Designing a nanobody against an HPt domain

The target is an HPt domain-containing protein from Chloroflexota.

Target sequence: MEEQAIIDMPTYNELKELMGADFAVELIDTYNIETGALIEQLGQALTSGDVAVFGRCAHSIKSSSASLGALALSQQARELEMMGKANDLTGAGQKVEKLETDFLLVKQFLEELRNEP

Starting nanobody, numbered sequentially: QVQLQESGGGLVQAGGSLRLSCAASGTIEDIIGAGWYRQAPGKEREFVATIFIGVLAFYADSVKGRFTISRDNAKNTVYLQMNSLKPEDTAVYYCAVLQINEGGGVPFEWYWGQGTQVTVSS

All structures and binding outcomes here are computed predictions, and none comes from an assay.

The first round changes binder Phe52 to Trp in CDR2. The starting design, our parent, has no reliable placement on the target, so its contacts are unknown. Would binding suffer?

Prediction: No, it holds about steady. The larger ring leaves the placement unresolved, and the parent stays.

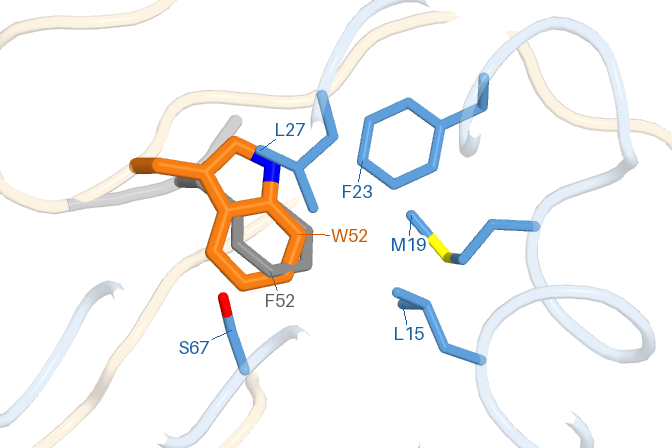
Phe52 to Trp near target Leu15, Phe23 and Leu27, with the old side chain gray, the new one orange and target residues blue. Only one of the repeated predictions is pictured each time, with dashes for its possible hydrogen bonds; the text follows the consensus of the predictions, so the two can differ.

Now take Val55 to Gly in CDR2, with Phe108 to Val and Trp110 to Leu in CDR3, all without known contacts. Is this a better binder than the parent?

Prediction: No, a poorer one. It too lacks a dependable pose, and we cannot tell which substitution is responsible.

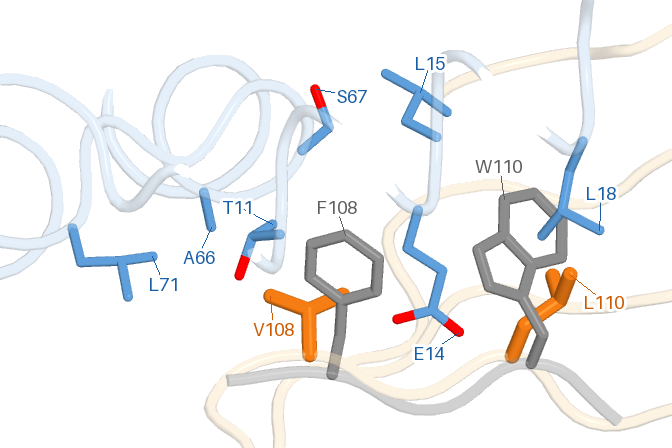
Phe108 to Val and Trp110 to Leu near target Thr11, Glu14 and Leu18.

Which direction does binding move with Trp110 to Arg, again with no contacts to guide us?

Prediction: It stays essentially flat. With neither version reliably placed, we learn little about this position.

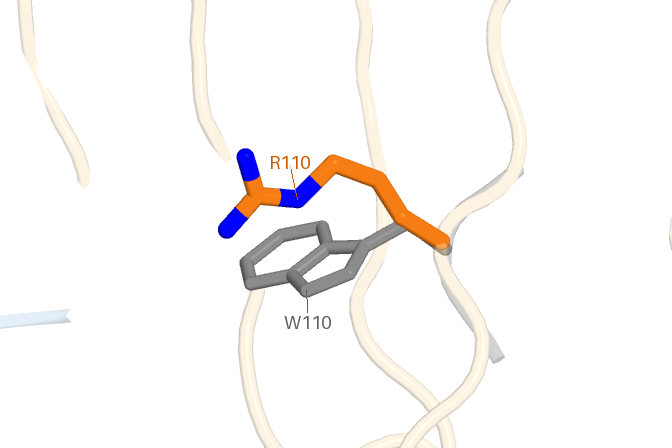
Trp110 to Arg, with the old binder laid onto the new pose and no target residue near enough to draw.

Ile53 in CDR2 also has no known partners. What is the likely effect of Ile53 to Leu?

Prediction: A gain in binding. A credible pose appears, with Leu53 against target Leu27, Thr30, Tyr31 and Ser64. Moving the branch away from the backbone may ease the fit. This becomes the parent.

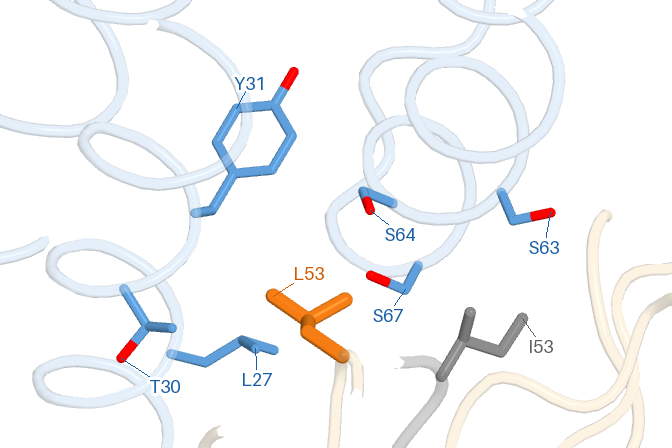
Ile53 to Leu among target Leu27, Thr30, Tyr31 and Ser64.

Binder Phe58 in CDR2 lies against target Asp22, Phe23 and Glu26. What is the net effect of Phe58 to Leu?

Prediction: A net loss in binding. Leucine keeps Phe23 and Glu26 but loses Asp22, while binder Glu102 reaches target Lys62. The broad ring probably covers this surface better.

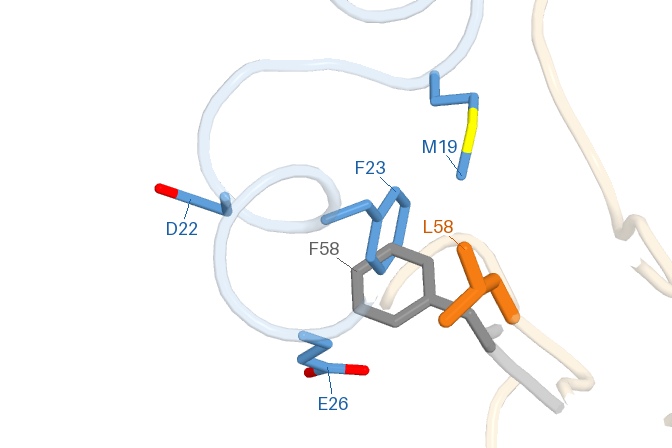
Phe58 to Leu beside target Asp22, Phe23 and Glu26.

Binder Phe52 now rests on target Leu15, Phe23 and Leu27. Will Phe52 to Tyr let the binder engage more strongly?

Prediction: No, less strongly. The pose becomes uncertain. An added hydroxyl may be costly to accommodate in such a greasy patch.

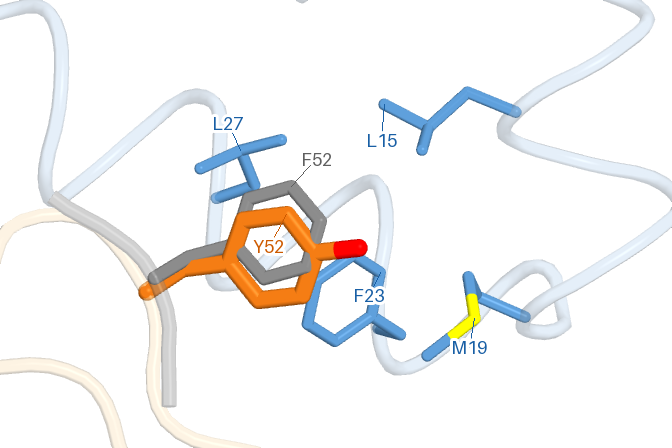
Phe52 to Tyr near target Leu15, Met19, Phe23 and Leu27.

Binder Leu53 touches target Leu27, Thr30, Tyr31 and Ser64. If we change Leu53 to Tyr, does binding suffer?

Prediction: Yes, it does. Tyrosine keeps all four partners and adds a hydrogen bond to target Ser67, so the contacts do not explain the loss. The ring may simply be too bulky.

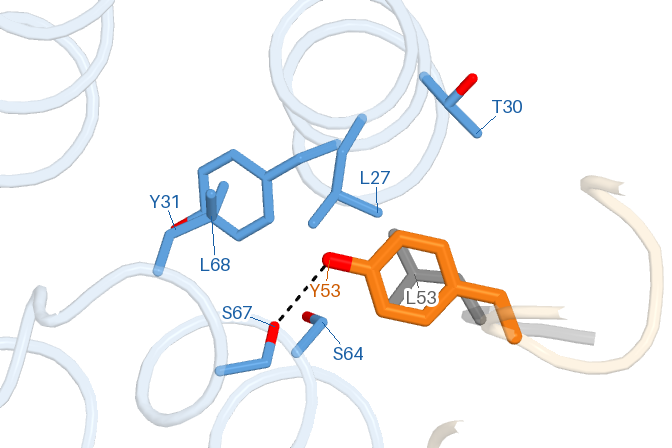
Leu53 to Tyr among target Leu27, Thr30, Tyr31, Ser64 and Ser67.

Return to binder Phe52, on target Leu15, Phe23 and Leu27. Does Phe52 to Leu make a better binder?

Prediction: No, a far poorer one, which cannot be placed reliably. Leucine is hydrophobic too, so the size and flat shape of phenylalanine seem to matter.

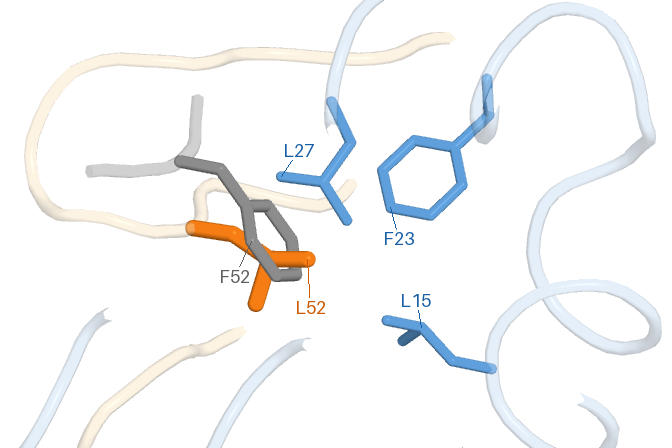
Phe52 to Leu near target Leu15, Phe23 and Leu27.

In CDR1, binder Ile32 touches target Ser63 and Ser67. Which way does binding move with Ile32 to His?

Prediction: Downward, and the pose is no longer dependable. A polar ring may fit against these small residues less well than an aliphatic chain.

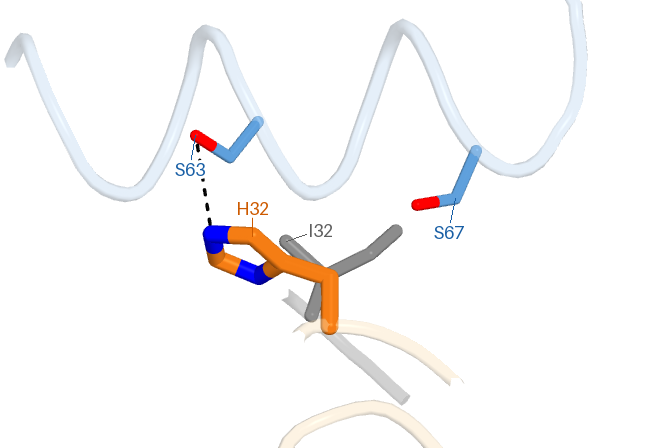
Ile32 to His beside target Ser63 and Ser67.

Consider Glu29 to Ile, Ile32 to Thr and Phe52 to Glu together. The backbone of binder Glu29 hydrogen-bonds to target His59, Ile32 meets the two serines, and Phe52 sits on its hydrophobic patch. What is the likely effect?

Prediction: A loss in binding. The binder shifts, trading several contacts for others. Ile29 has no lasting partner, Thr32 keeps only target Ser63, and Glu52 merely grazes target Leu27 and Ser67. A charge in place of the ring is a plausible cause, but this round does not isolate it.

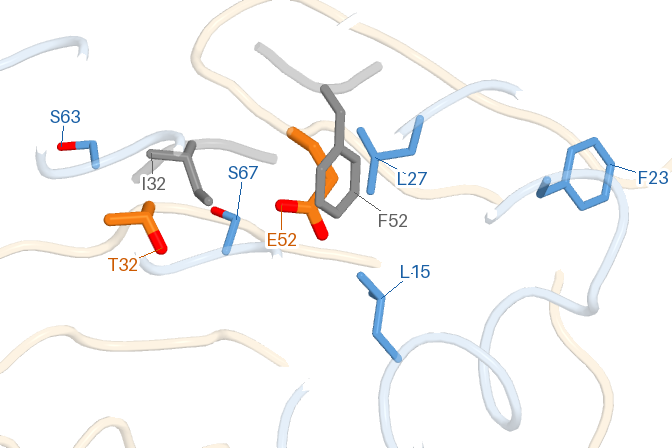
Phe52 to Glu and Ile32 to Thr near target Phe23, Leu27, Ser63 and Ser67.

Binder Phe108 contacts target Thr11 and Glu14. What is the net effect of Phe108 to Val alone?

Prediction: A net gain in binding. Valine keeps only Thr11, and binder Leu53 loses target Tyr31. However, binder Ile32 gains target Ala66, while framework Tyr37 reaches target Met19 and hydrogen-bonds to the backbone of target Leu18. A smaller side chain may let its neighbors settle closer. We carry it forward, although it was part of a losing combination in the second round.

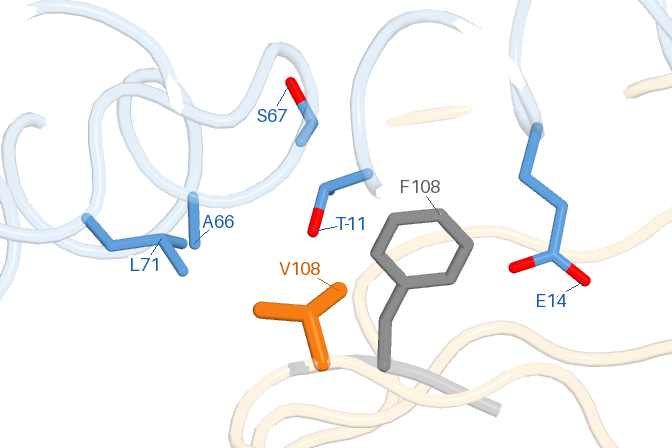
Phe108 to Val near target Thr11, Glu14 and Ala66.

Next come Ile32 to Glu, Phe52 to Tyr and Pro107 to Met. Binder Ile32 touches target Ser63, Ala66 and Ser67, Phe52 touches target Leu15, Met19, Phe23, Leu27 and Ser67, and Pro107 has no regular partner. Will the binder engage more strongly?

Prediction: No, less strongly. Glu32 hydrogen-bonds to Ser63 and Tyr52 to Ser67, while Met107 finds nothing. Position 52 loses Leu15 and Met19, and binder Tyr37 and Phe47 also lose target Met19. New polar contacts apparently fail to repay the lost hydrophobic ones, though blame cannot be assigned to one substitution.

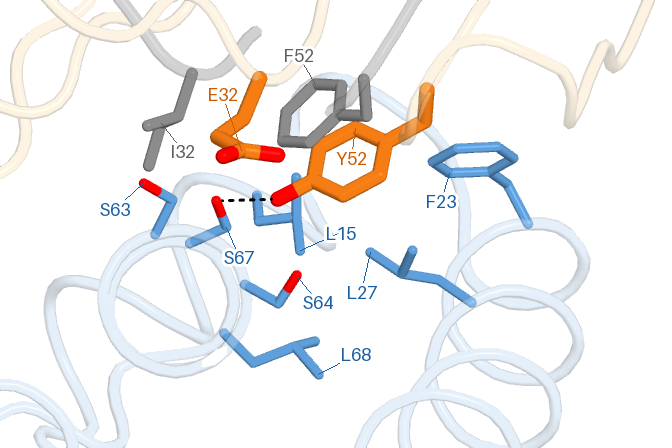
Phe52 to Tyr and Ile32 to Glu near target Leu15, Phe23, Ser63 and Ser67.

In the current parent, binder Leu53 lies by target Ser63 and Ser64. Would Leu53 to Glu hurt binding?

Prediction: No, binding improves. Glutamate keeps Ser63 and hydrogen-bonds to target His59, so a flexible polar chain may suit these surroundings. Elsewhere, binder Phe47, Leu56 and Phe58 gain target Phe23, Thr30 and Met19 respectively, while binder Asp30 and Tyr37 lose hydrogen bonds. This is the new parent.

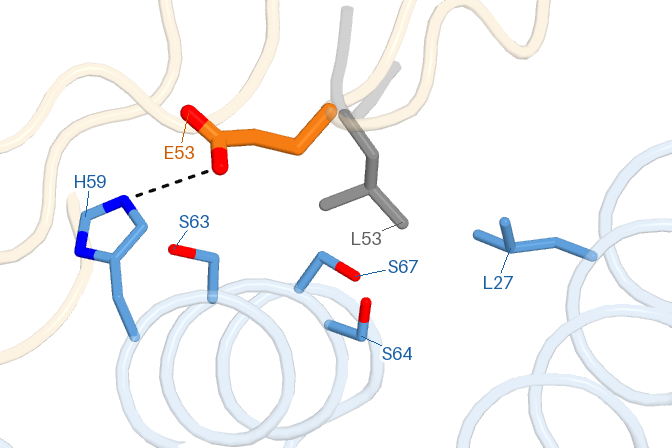
Leu53 to Glu near target His59, Ser63 and Ser64.

In CDR3, take Leu98 to Arg, Ile100 to Leu and Trp110 to Leu. Binder Leu98 touches target Ser67, Ile100 touches target Lys62 and Ala66, and Trp110 touches target Glu14 and Leu18. Is the variant a better binder?

Prediction: Yes, it is. Arg98 forms a salt bridge with target Glu14, hydrogen-bonds to the backbone at target Thr11 and Ser67, and lies along target Leu15 and Leu18. Both new leucines keep their predecessors' partners. Arginine's long stem and charged tip look well matched to this mixed surface, but it is not tested alone. All three substitutions are kept.

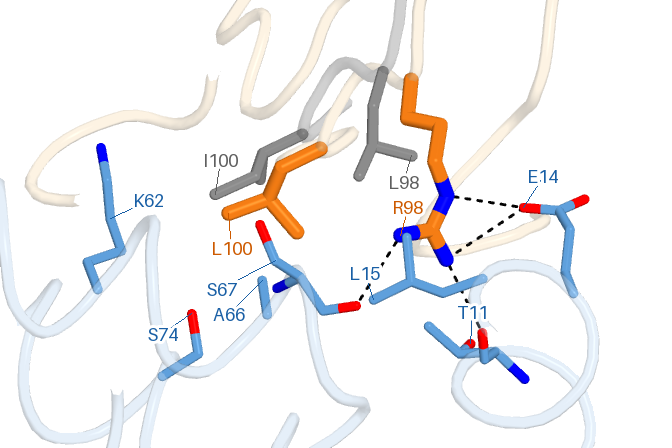
Leu98 to Arg and Ile100 to Leu near target Thr11, Glu14, Lys62 and Ala66.

Binder Gly103 in CDR3 has no persistent target contact. Which direction does binding move with Gly103 to Asp?

Prediction: It barely moves. Aspartate finds no partner either, probably remaining in solvent, and the parent stays.

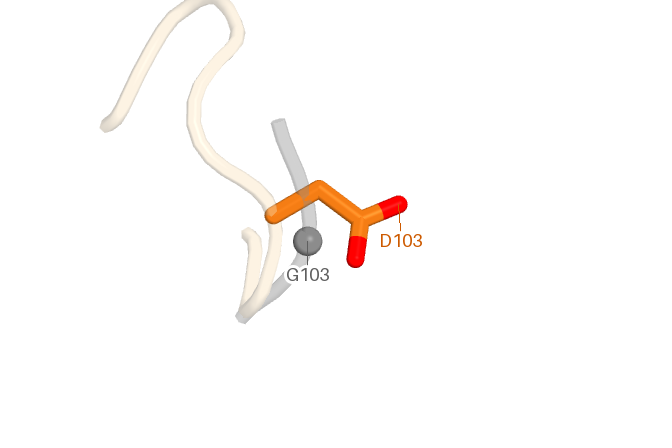
Gly103 to Asp, with no target residue near enough to draw.

Binder Ile32 touches target Ser63, Ala66 and Ser67, and its backbone hydrogen-bonds to Ser67. What is the likely effect of Ile32 to Leu?

Prediction: No real change in binding. Leucine loses Ser67 but keeps the other two, suggesting that either aliphatic shape serves. The parent keeps isoleucine.

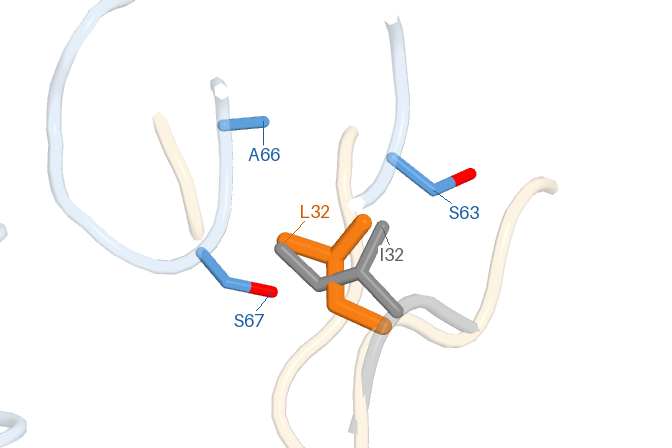
Ile32 to Leu beside target Ser63, Ala66 and Ser67.

Binder Leu110 rests against target Glu14 and Leu18. What is the net effect of Leu110 to Asp?

Prediction: A large loss in binding. Aspartate gives up the Leu18 contact and puts a negative charge close to Glu14, which probably repels it.

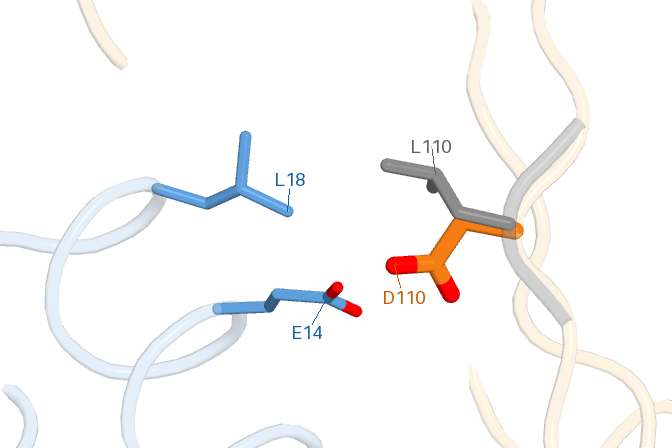
Leu110 to Asp beside target Glu14 and Leu18.

The best design carries Ile53 to Glu (by way of Leu), Leu98 to Arg, Ile100 to Leu, Phe108 to Val and Trp110 to Leu. It is predicted to bind far better than the start, with a confidently modelled interface.

Final sequence: QVQLQESGGGLVQAGGSLRLSCAASGTIEDIIGAGWYRQAPGKEREFVATIFEGVLAFYADSVKGRFTISRDNAKNTVYLQMNSLKPEDTAVYYCAVRQLNEGGGVPVELYWGQGTQVTVSS

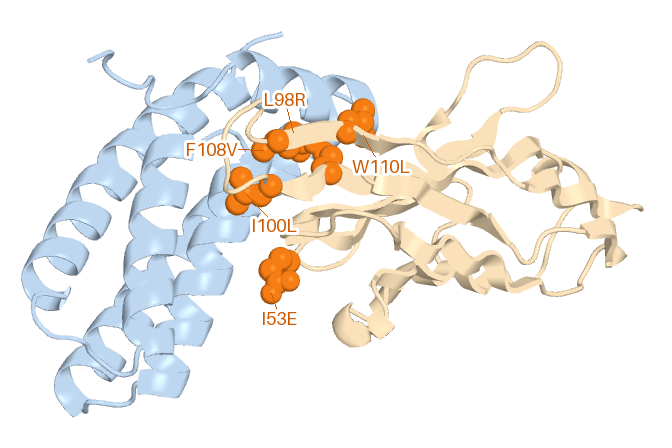
The final complex, with the target pale blue, the binder pale orange and side chains that differ from the start as orange spheres.

So what does this target want? The predictions favor covering its helical patch of Leu15, Met19, Phe23 and Leu27 with phenylalanines at binder positions 52 and 58, supported by Phe47 and Thr50. Binder Tyr37, Leu110 and Trp112 gather around target Leu18. Aliphatic side chains at binder positions 32, 100 and 108 suit the area around target Ala66, with valine preferred to phenylalanine at 108.

Complementary charges surround this core. Binder Arg98 pairs with target Glu14, binder Asp30 with target Lys62, and binder Glu102 with target Lys62 and Arg78. Glutamate is favored at binder position 53, although it shows no steady contact in the final model.

The predictions argue against leucine or tyrosine at binder position 52, leucine at 58, tyrosine at 53, histidine at 32 and especially aspartate at 110, next to target Glu14.